A helical minibinder against phage shock protein A

A tyrosine, lying beside a lysine and several leucines, marked one edge of the helical binding site on phage shock protein A from Desulfosarcina. Every structure and binding outcome described here was inferred by computation, and none was observed experimentally.

Target sequence: MTIMTRLLRLCKADVHGVMDQLEDKGLLLRQYLREMEASLDRKSRQLAGLTEREERLRSQMDRHAEEIKNIEPDLNLALEKEKDDIARMLIRRHRTLEATVRHLDEQLATLTREKTKLSEILSRQQLQFEALKTKADHYCQRSEDGCFEQSARDFPIAVYPAEASDEAIELELLRRKAAMQKGDTP

Starting binder, 69 residues in three helices: SDDDDDMEEFFKEFNEDFEKALKKNPEFIKKIAEESGLSEDEAIKAIMEENNKFLSDLHKIMKAFNKDQ

Co-folded model of the target and the binder:
């Protein structure tokens, strides 16, 4: 494994002097994470609003489409009965509804594109936020892993859990390499 | 942009502050070198390399997030 994992094990001892000098950087990083989260919350609410408006537009279109469907038999009957004033009223209503549906369909297409674009951005940013939060949490060493909280202070180098057998192998490799070099070391 | 410049300065200052803090703690460096089998110079270099890697990863994520704003 890495020298970082070995350093963590050796640093069960107190490292307060180094960590105290970096506390302000840790606070700023946490503040940045809060700002990212707030931005994601705003985008999520925007997406929910677009979804609600999309639903309302579809409901309006459905209602108008049903009314258009119902006008045809009434118009045929009015023509059959030679009720020209009623027929003219129904034709005017039919034309008005068709124009309204076309307008709503255009609005819906625009809204769906905006919704899709925002959804893609939000998905990417959520993954980026989770990645940053995970690295920042390892920096602080205050996660659910109680053994890291028992250490004096979080070491500023990011520490990722690794299997002990892998770490033991890497440590042994490092020792063997150092031993081979030692005959020439000043 | 101005945001990119501020972010680069933050990570530059972070790295500089870490190096200064590390060098003000010679007992820590000595312990690491003794336990790792490295010289003190090798221990410092290894610690700085790990910290730089961590900061570079953070910086890349922050840049990517800001591009989507």
């Amino acid at each position: 494994m890495t020298i970082m994992t070995r350093l963590l094990r050796l640093c069960k001892a107190d490292v307060h002097g180094v960590m105290d000098q970096l506390e302000d950087k840790g606070l700023l990083l946490r503040q940045y994470l809060r700002e990212m989260e707030a931005s994601l919350d705003r985008k999520s609410r925007q997406l929910a609003g677009l979804t609600e408006r999309e639903e309302r537009l579809r409901s309006q279109m459905d209602r108008h489409a049903e009314e258009i469907k119902n006008i045809e038999p009434d118009l045929n009957l009015a023509l059959e009965k030679e009720k020209d004033d009623i027929a003219r009223m129904l034709i005017r209503r039919h034309r008005t509804l068709e124009a309204t549906v076309r307008h709503l369909d255009e609005q819906l297409a625009t809204l769906t594109r905006e919704k899709t674009k925002l959804s893609e951005i939000l998905s990417r940013q959520q993954l980026q936020f989770e990645a940053l939060k995970t690295k920042a949490d390892h920096y602080c060493q205050r996660s659910e892993d109680g053994c890291f909280e028992q250490s004096a202070r979080d070491f500023p180098i990011a520490v990722y859990p690794a299997e002990a057998s892998d770490e033991a192998i890497e440590l042994e490799l490092l020792r063997r390499k150092a031993a081979m070099q030692k005959g020439d070391t000043p | 942009s101005d945001d990119d410049d501020d972010m680069e300065e933050f990570f530059k200052e972070f790295n500089e502050d870490f190096e200064k803090a590390l060098k003000k703690n010679p007992e820590f460096i000595k312990k690491i070198a003794e336990e790792s089998g490295l010289s003190e110079d090798e221990a410092i270099k290894a610690i700085m390399e790990e910290n730089n890697k961590f900061l570079s990863d953070l910086h890349k994520i922050m840049k990517a997030f800001n591009k989507d704003q």

The first candidate, Phe14→Met in the binder's first helix, ranked lower than the starting design. The ring had lain against the target's Leu22, Lys25 and Tyr139. Methionine lost Leu22 and the pose shifted, suggesting that a flexible chain bridged these residues less well.

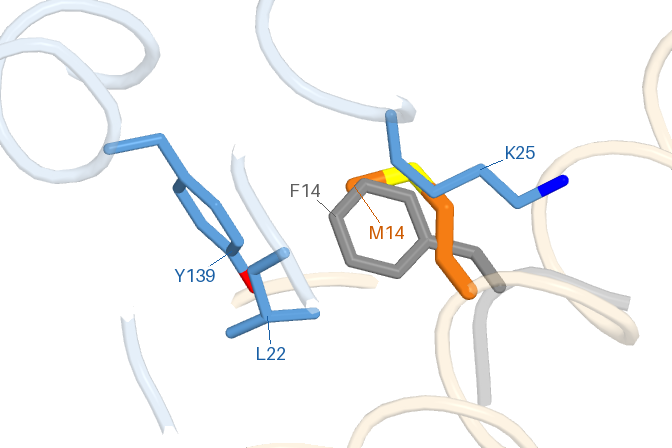
Phe14→Met beside target Leu22, Lys25 and Tyr139, with the old side chain gray, the new one orange and the target blue. Here and below, any dashes link polar atoms that lie close in one sampled model; only those that persist from model to model count as bonds in the text.

Asn25→Ala with Met62→Phe was far inferior by the score. The binder's loop asparagine had touched target Val18, and its third-helix methionine had met target Tyr32 and Leu132. No reliable pose emerged, so neither mutation could be singled out.

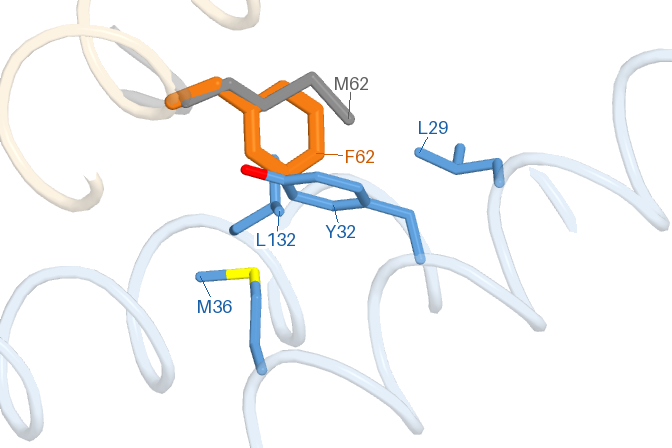
Met62→Phe, overlaid on the parent pose, with target Leu29, Tyr32, Met36 and Leu132.

Asp17→Ser also ranked far lower and left the binding mode uncertain. This first-helix aspartate had formed a salt bridge with target Lys25, and a short, neutral serine probably offered little in its place.

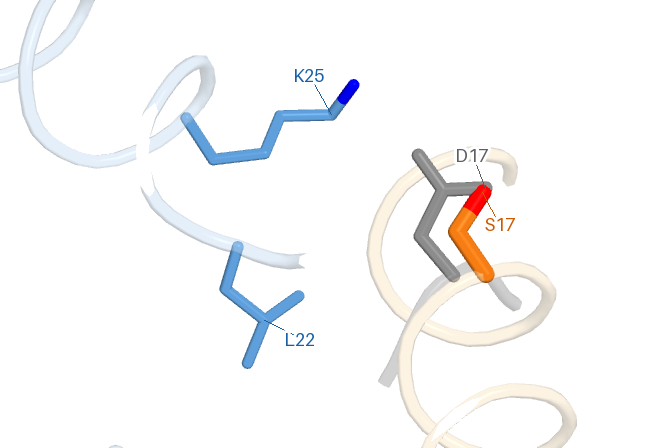
Asp17→Ser, overlaid on the parent pose, near target Leu22 and Lys25.

Ile47→Leu, in the third helix, ranked higher and became the parent sequence. Isoleucine had rested on target Leu7, whereas leucine only grazed target Met4 and Leu8. Elsewhere, binder Lys24 reached target Gln21 and binder Phe28 reached target Val18. Leucine generally suits helices better, but the contacts alone did not clearly explain the gain.

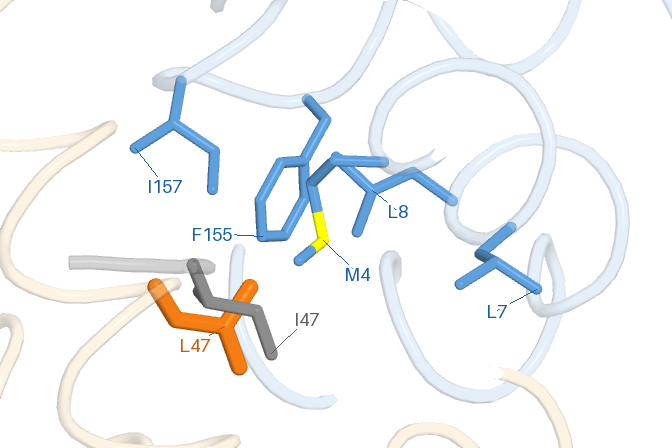
Ile47→Leu with target Met4, Leu7, Leu8, Phe155 and Ile157.

Pairing Phe14→Leu with Glu35→Ser gave a far inferior score and no dependable pose. The second-helix glutamate had only brushed target Leu7, so losing the ring against target Leu22, Lys25 and Tyr139 seemed the likelier cause, though it was not isolated.

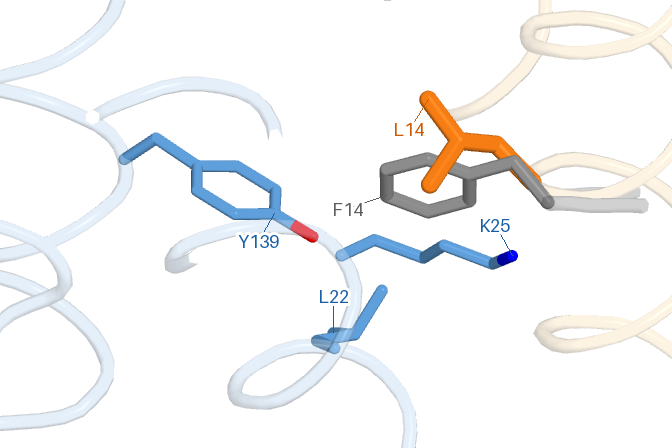
Phe14→Leu with target Leu22, Lys25 and Tyr139.

Glu13→Ala with Gln69→Leu ranked far below the parent sequence. Alanine gave up a first-helix salt bridge to target Lys25. At the binder's C-terminus, glutamine had skimmed target Lys43, and leucine found no stable partner. Binder Asp57 and Leu58 also lost their packing on target Lys135, so the damage may have spread along the interface.

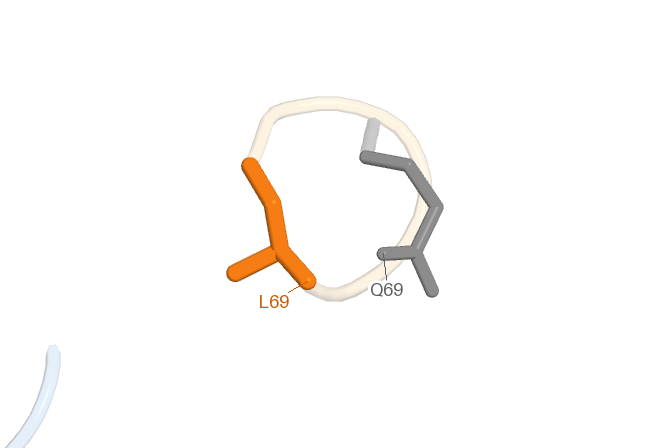
Gln69→Leu, with the old binder overlaid on the new pose and no target residue near enough to draw.

The candidate carrying Phe14→Tyr and Ile32→Met was far inferior by the score, and its placement was unresolved. Tyrosine added a hydroxyl to the ring that had met target Leu22, Lys25 and Tyr139, while methionine replaced a branched second-helix side chain on target Leu7 and Cys11. Either could have disturbed the fit.

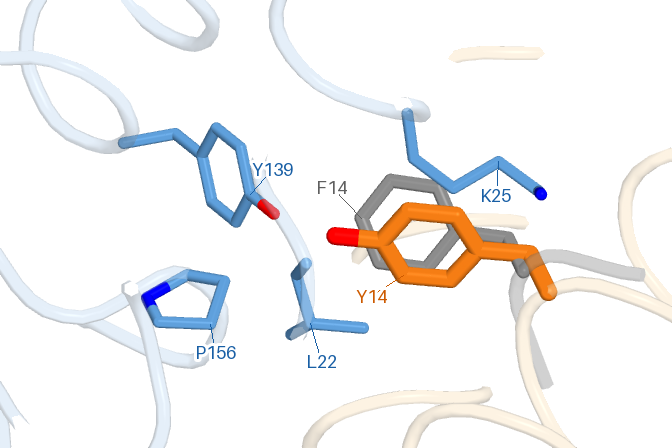
Phe14→Tyr, overlaid on the parent pose, with target Leu22, Lys25, Tyr139 and Pro156.

Asn25→Arg with Leu58→Met ranked higher, and both were carried forward. Where asparagine had touched only target Val18, arginine also lay along Gly17 and Gln21, hydrogen bonding to the former's backbone and to the latter. In the third helix, methionine kept leucine's contacts with target Leu29, Leu132 and Lys135 and added Ala136 and Tyr139. Extra reach plausibly helped at either position.

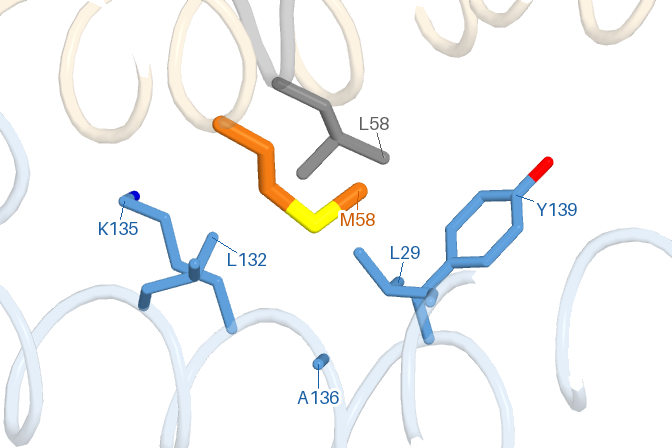
Leu58→Met among target Leu29, Leu132, Lys135, Ala136 and Tyr139.

With Leu47→Arg, the design ranked far lower. Leucine had been packing against target Met4 and Leu8, whereas arginine formed a salt bridge to target Glu23 in a different pose. The original nonpolar patch probably accommodated a charge poorly.

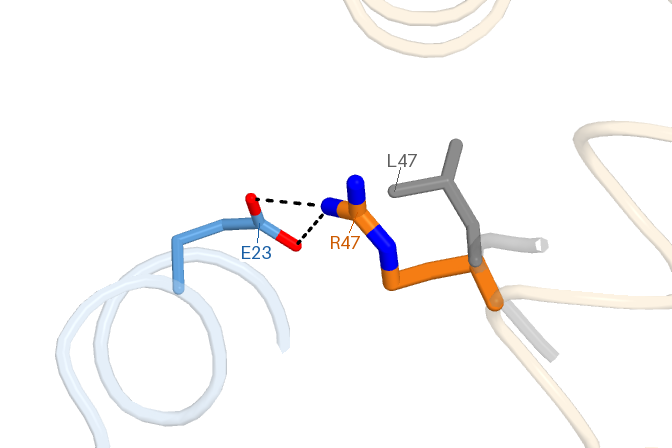
Leu47→Arg near target Glu23, with the old binder overlaid on the new pose.

Phe28→Trp with Phe65→Leu proved far inferior by the score. In the second helix, tryptophan kept the target's Cys11, Asp14 and Val18, lost Val15, and spread onto Leu7, Leu10 and Gly17. In the third, leucine retained target Met36, Ser39, Leu40 and Gln125, but its backbone hydrogen bond moved from Gln125 to Lys43. The pose shifted and binder Phe14 left target Tyr139, which may have outweighed the wider contact.

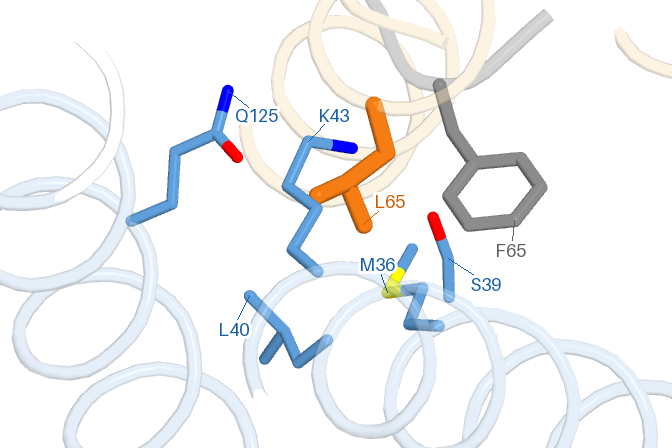
Phe65→Leu with target Met36, Ser39, Leu40, Lys43 and Gln125, the old binder overlaid on the new pose.

Leu47→Lys ranked far lower too. Like arginine, lysine traded target Met4 and Leu8 for a salt bridge with Glu23 in another pose, strengthening the case against positive charge here.

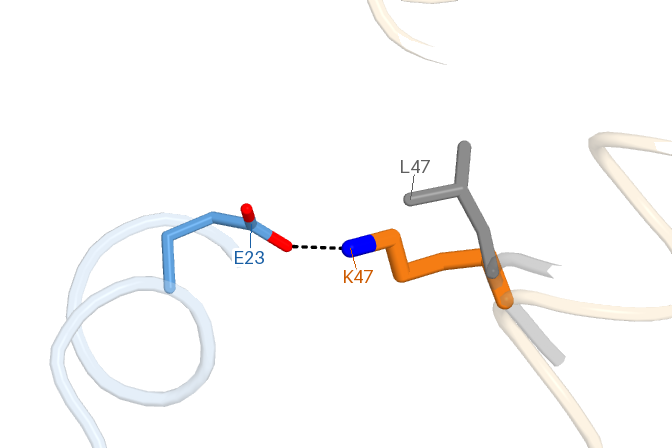
Leu47→Lys near target Glu23, with the old binder overlaid on the new pose.

Phe54→Leu with Met58→Leu was about level by the score, and the parent sequence stayed. Binder Leu54 met target Lys135 and Tyr139 as the ring had, while Leu58 kept methionine's partners except target Leu29. Both third-helix positions seemed tolerant of other nonpolar side chains, hinting that Arg25 had mattered more in the earlier gain.

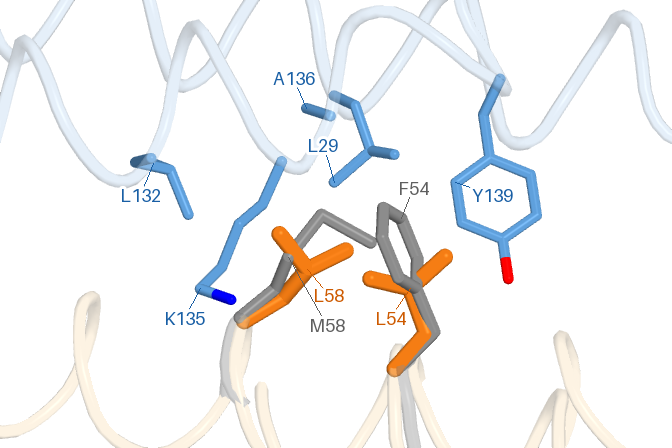
Phe54→Leu and Met58→Leu with target Leu29, Leu132, Lys135, Ala136 and Tyr139, the old binder overlaid on the new pose.

Met7→Trp with Phe54→Met was superior by the score and became the parent sequence. In the first helix, tryptophan took over methionine's contact with target Tyr32, and nearby binder Phe11 gained target Leu29. Binder Met54 kept target Lys135 and Tyr139 and added His138. A broader ring or a more adaptable chain could have been responsible.

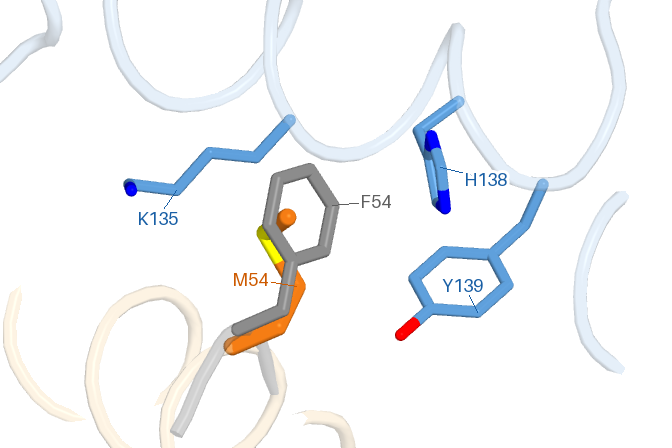
Phe54→Met with target Lys135, His138 and Tyr139.

Phe10→Asp ranked far lower. The first-helix ring had covered target Lys25, Leu28 and Leu29, but aspartate made no lasting contact, and binder Phe11 lost Leu29 as well. Despite the nearby lysine, this patch appeared to need nonpolar bulk.

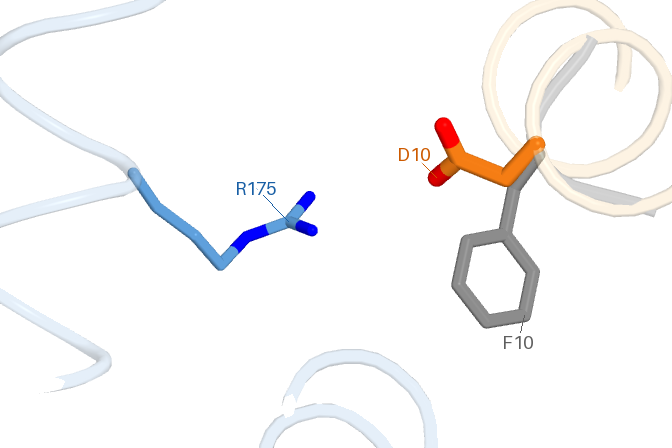
Phe10→Asp with target Arg175, the old binder overlaid on the new pose.

Trp7→Leu with Asp17→Leu was inferior by the score. In a shifted pose, binder Leu7 met target Met4 instead of Tyr32. Binder Leu17 escaped the aspartate's proximity to the like-charged target Asp24, but exchanged the Lys25 salt bridge for packing on target Gln21, Leu22 and Lys25. That packing may explain why the decline was milder than with serine, although the second mutation blurred the comparison.

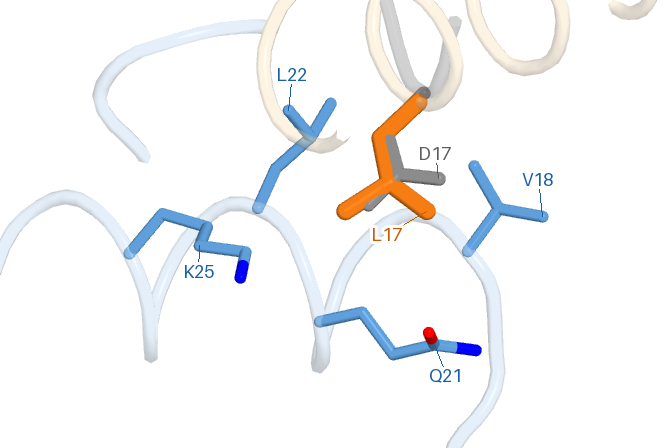
Asp17→Leu with target Val18, Gln21, Leu22 and Lys25, the old binder overlaid on the new pose.

The best design carried Met7→Trp, Asn25→Arg, Ile47→Leu, Phe54→Met and Leu58→Met. It ranked far higher than the start, with a confidently predicted interface.

Final sequence: SDDDDDWEEFFKEFNEDFEKALKKRPEFIKKIAEESGLSEDEAIKALMEENNKMLSDMHKIMKAFNKDQ

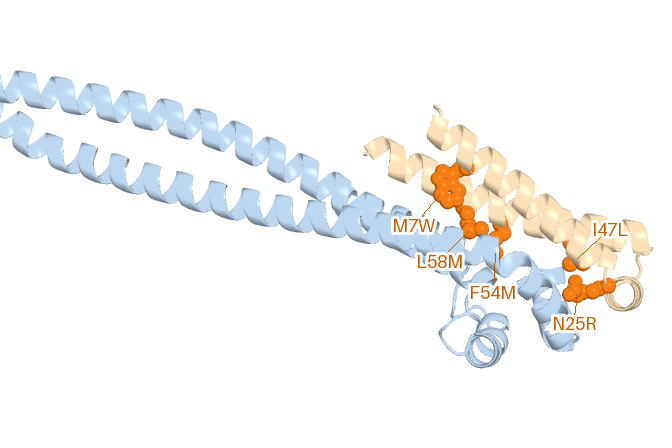
The final complex, with the target pale blue, the binder pale orange and the mutated side chains as orange spheres.

Overall, the predictions favored a long nonpolar binder face with well-placed polar partners. Single mutations supported binder Phe10 on target Leu28 and Leu29, Phe14 between target Leu22 and Tyr139, Asp17 opposite target Lys25, and Leu47 near target Met4. Paired mutations gave softer support to binder Trp7 on target Tyr32, Arg25 by target Gly17 and Gln21, and nonpolar chains at 54 and 58 around target Lys135 and Tyr139. Binder Phe28, Ile32, Met62 and Phe65 supplied further packing, while the salt bridges from binder Asp57 and Asp68 to target Lys135 and Arg124 were never tested by mutation. The predictions disfavored aspartate at binder position 10, positive charge at 47, and giving up Phe14 or Asp17, and they did not reward new contacts that came with a displaced pose.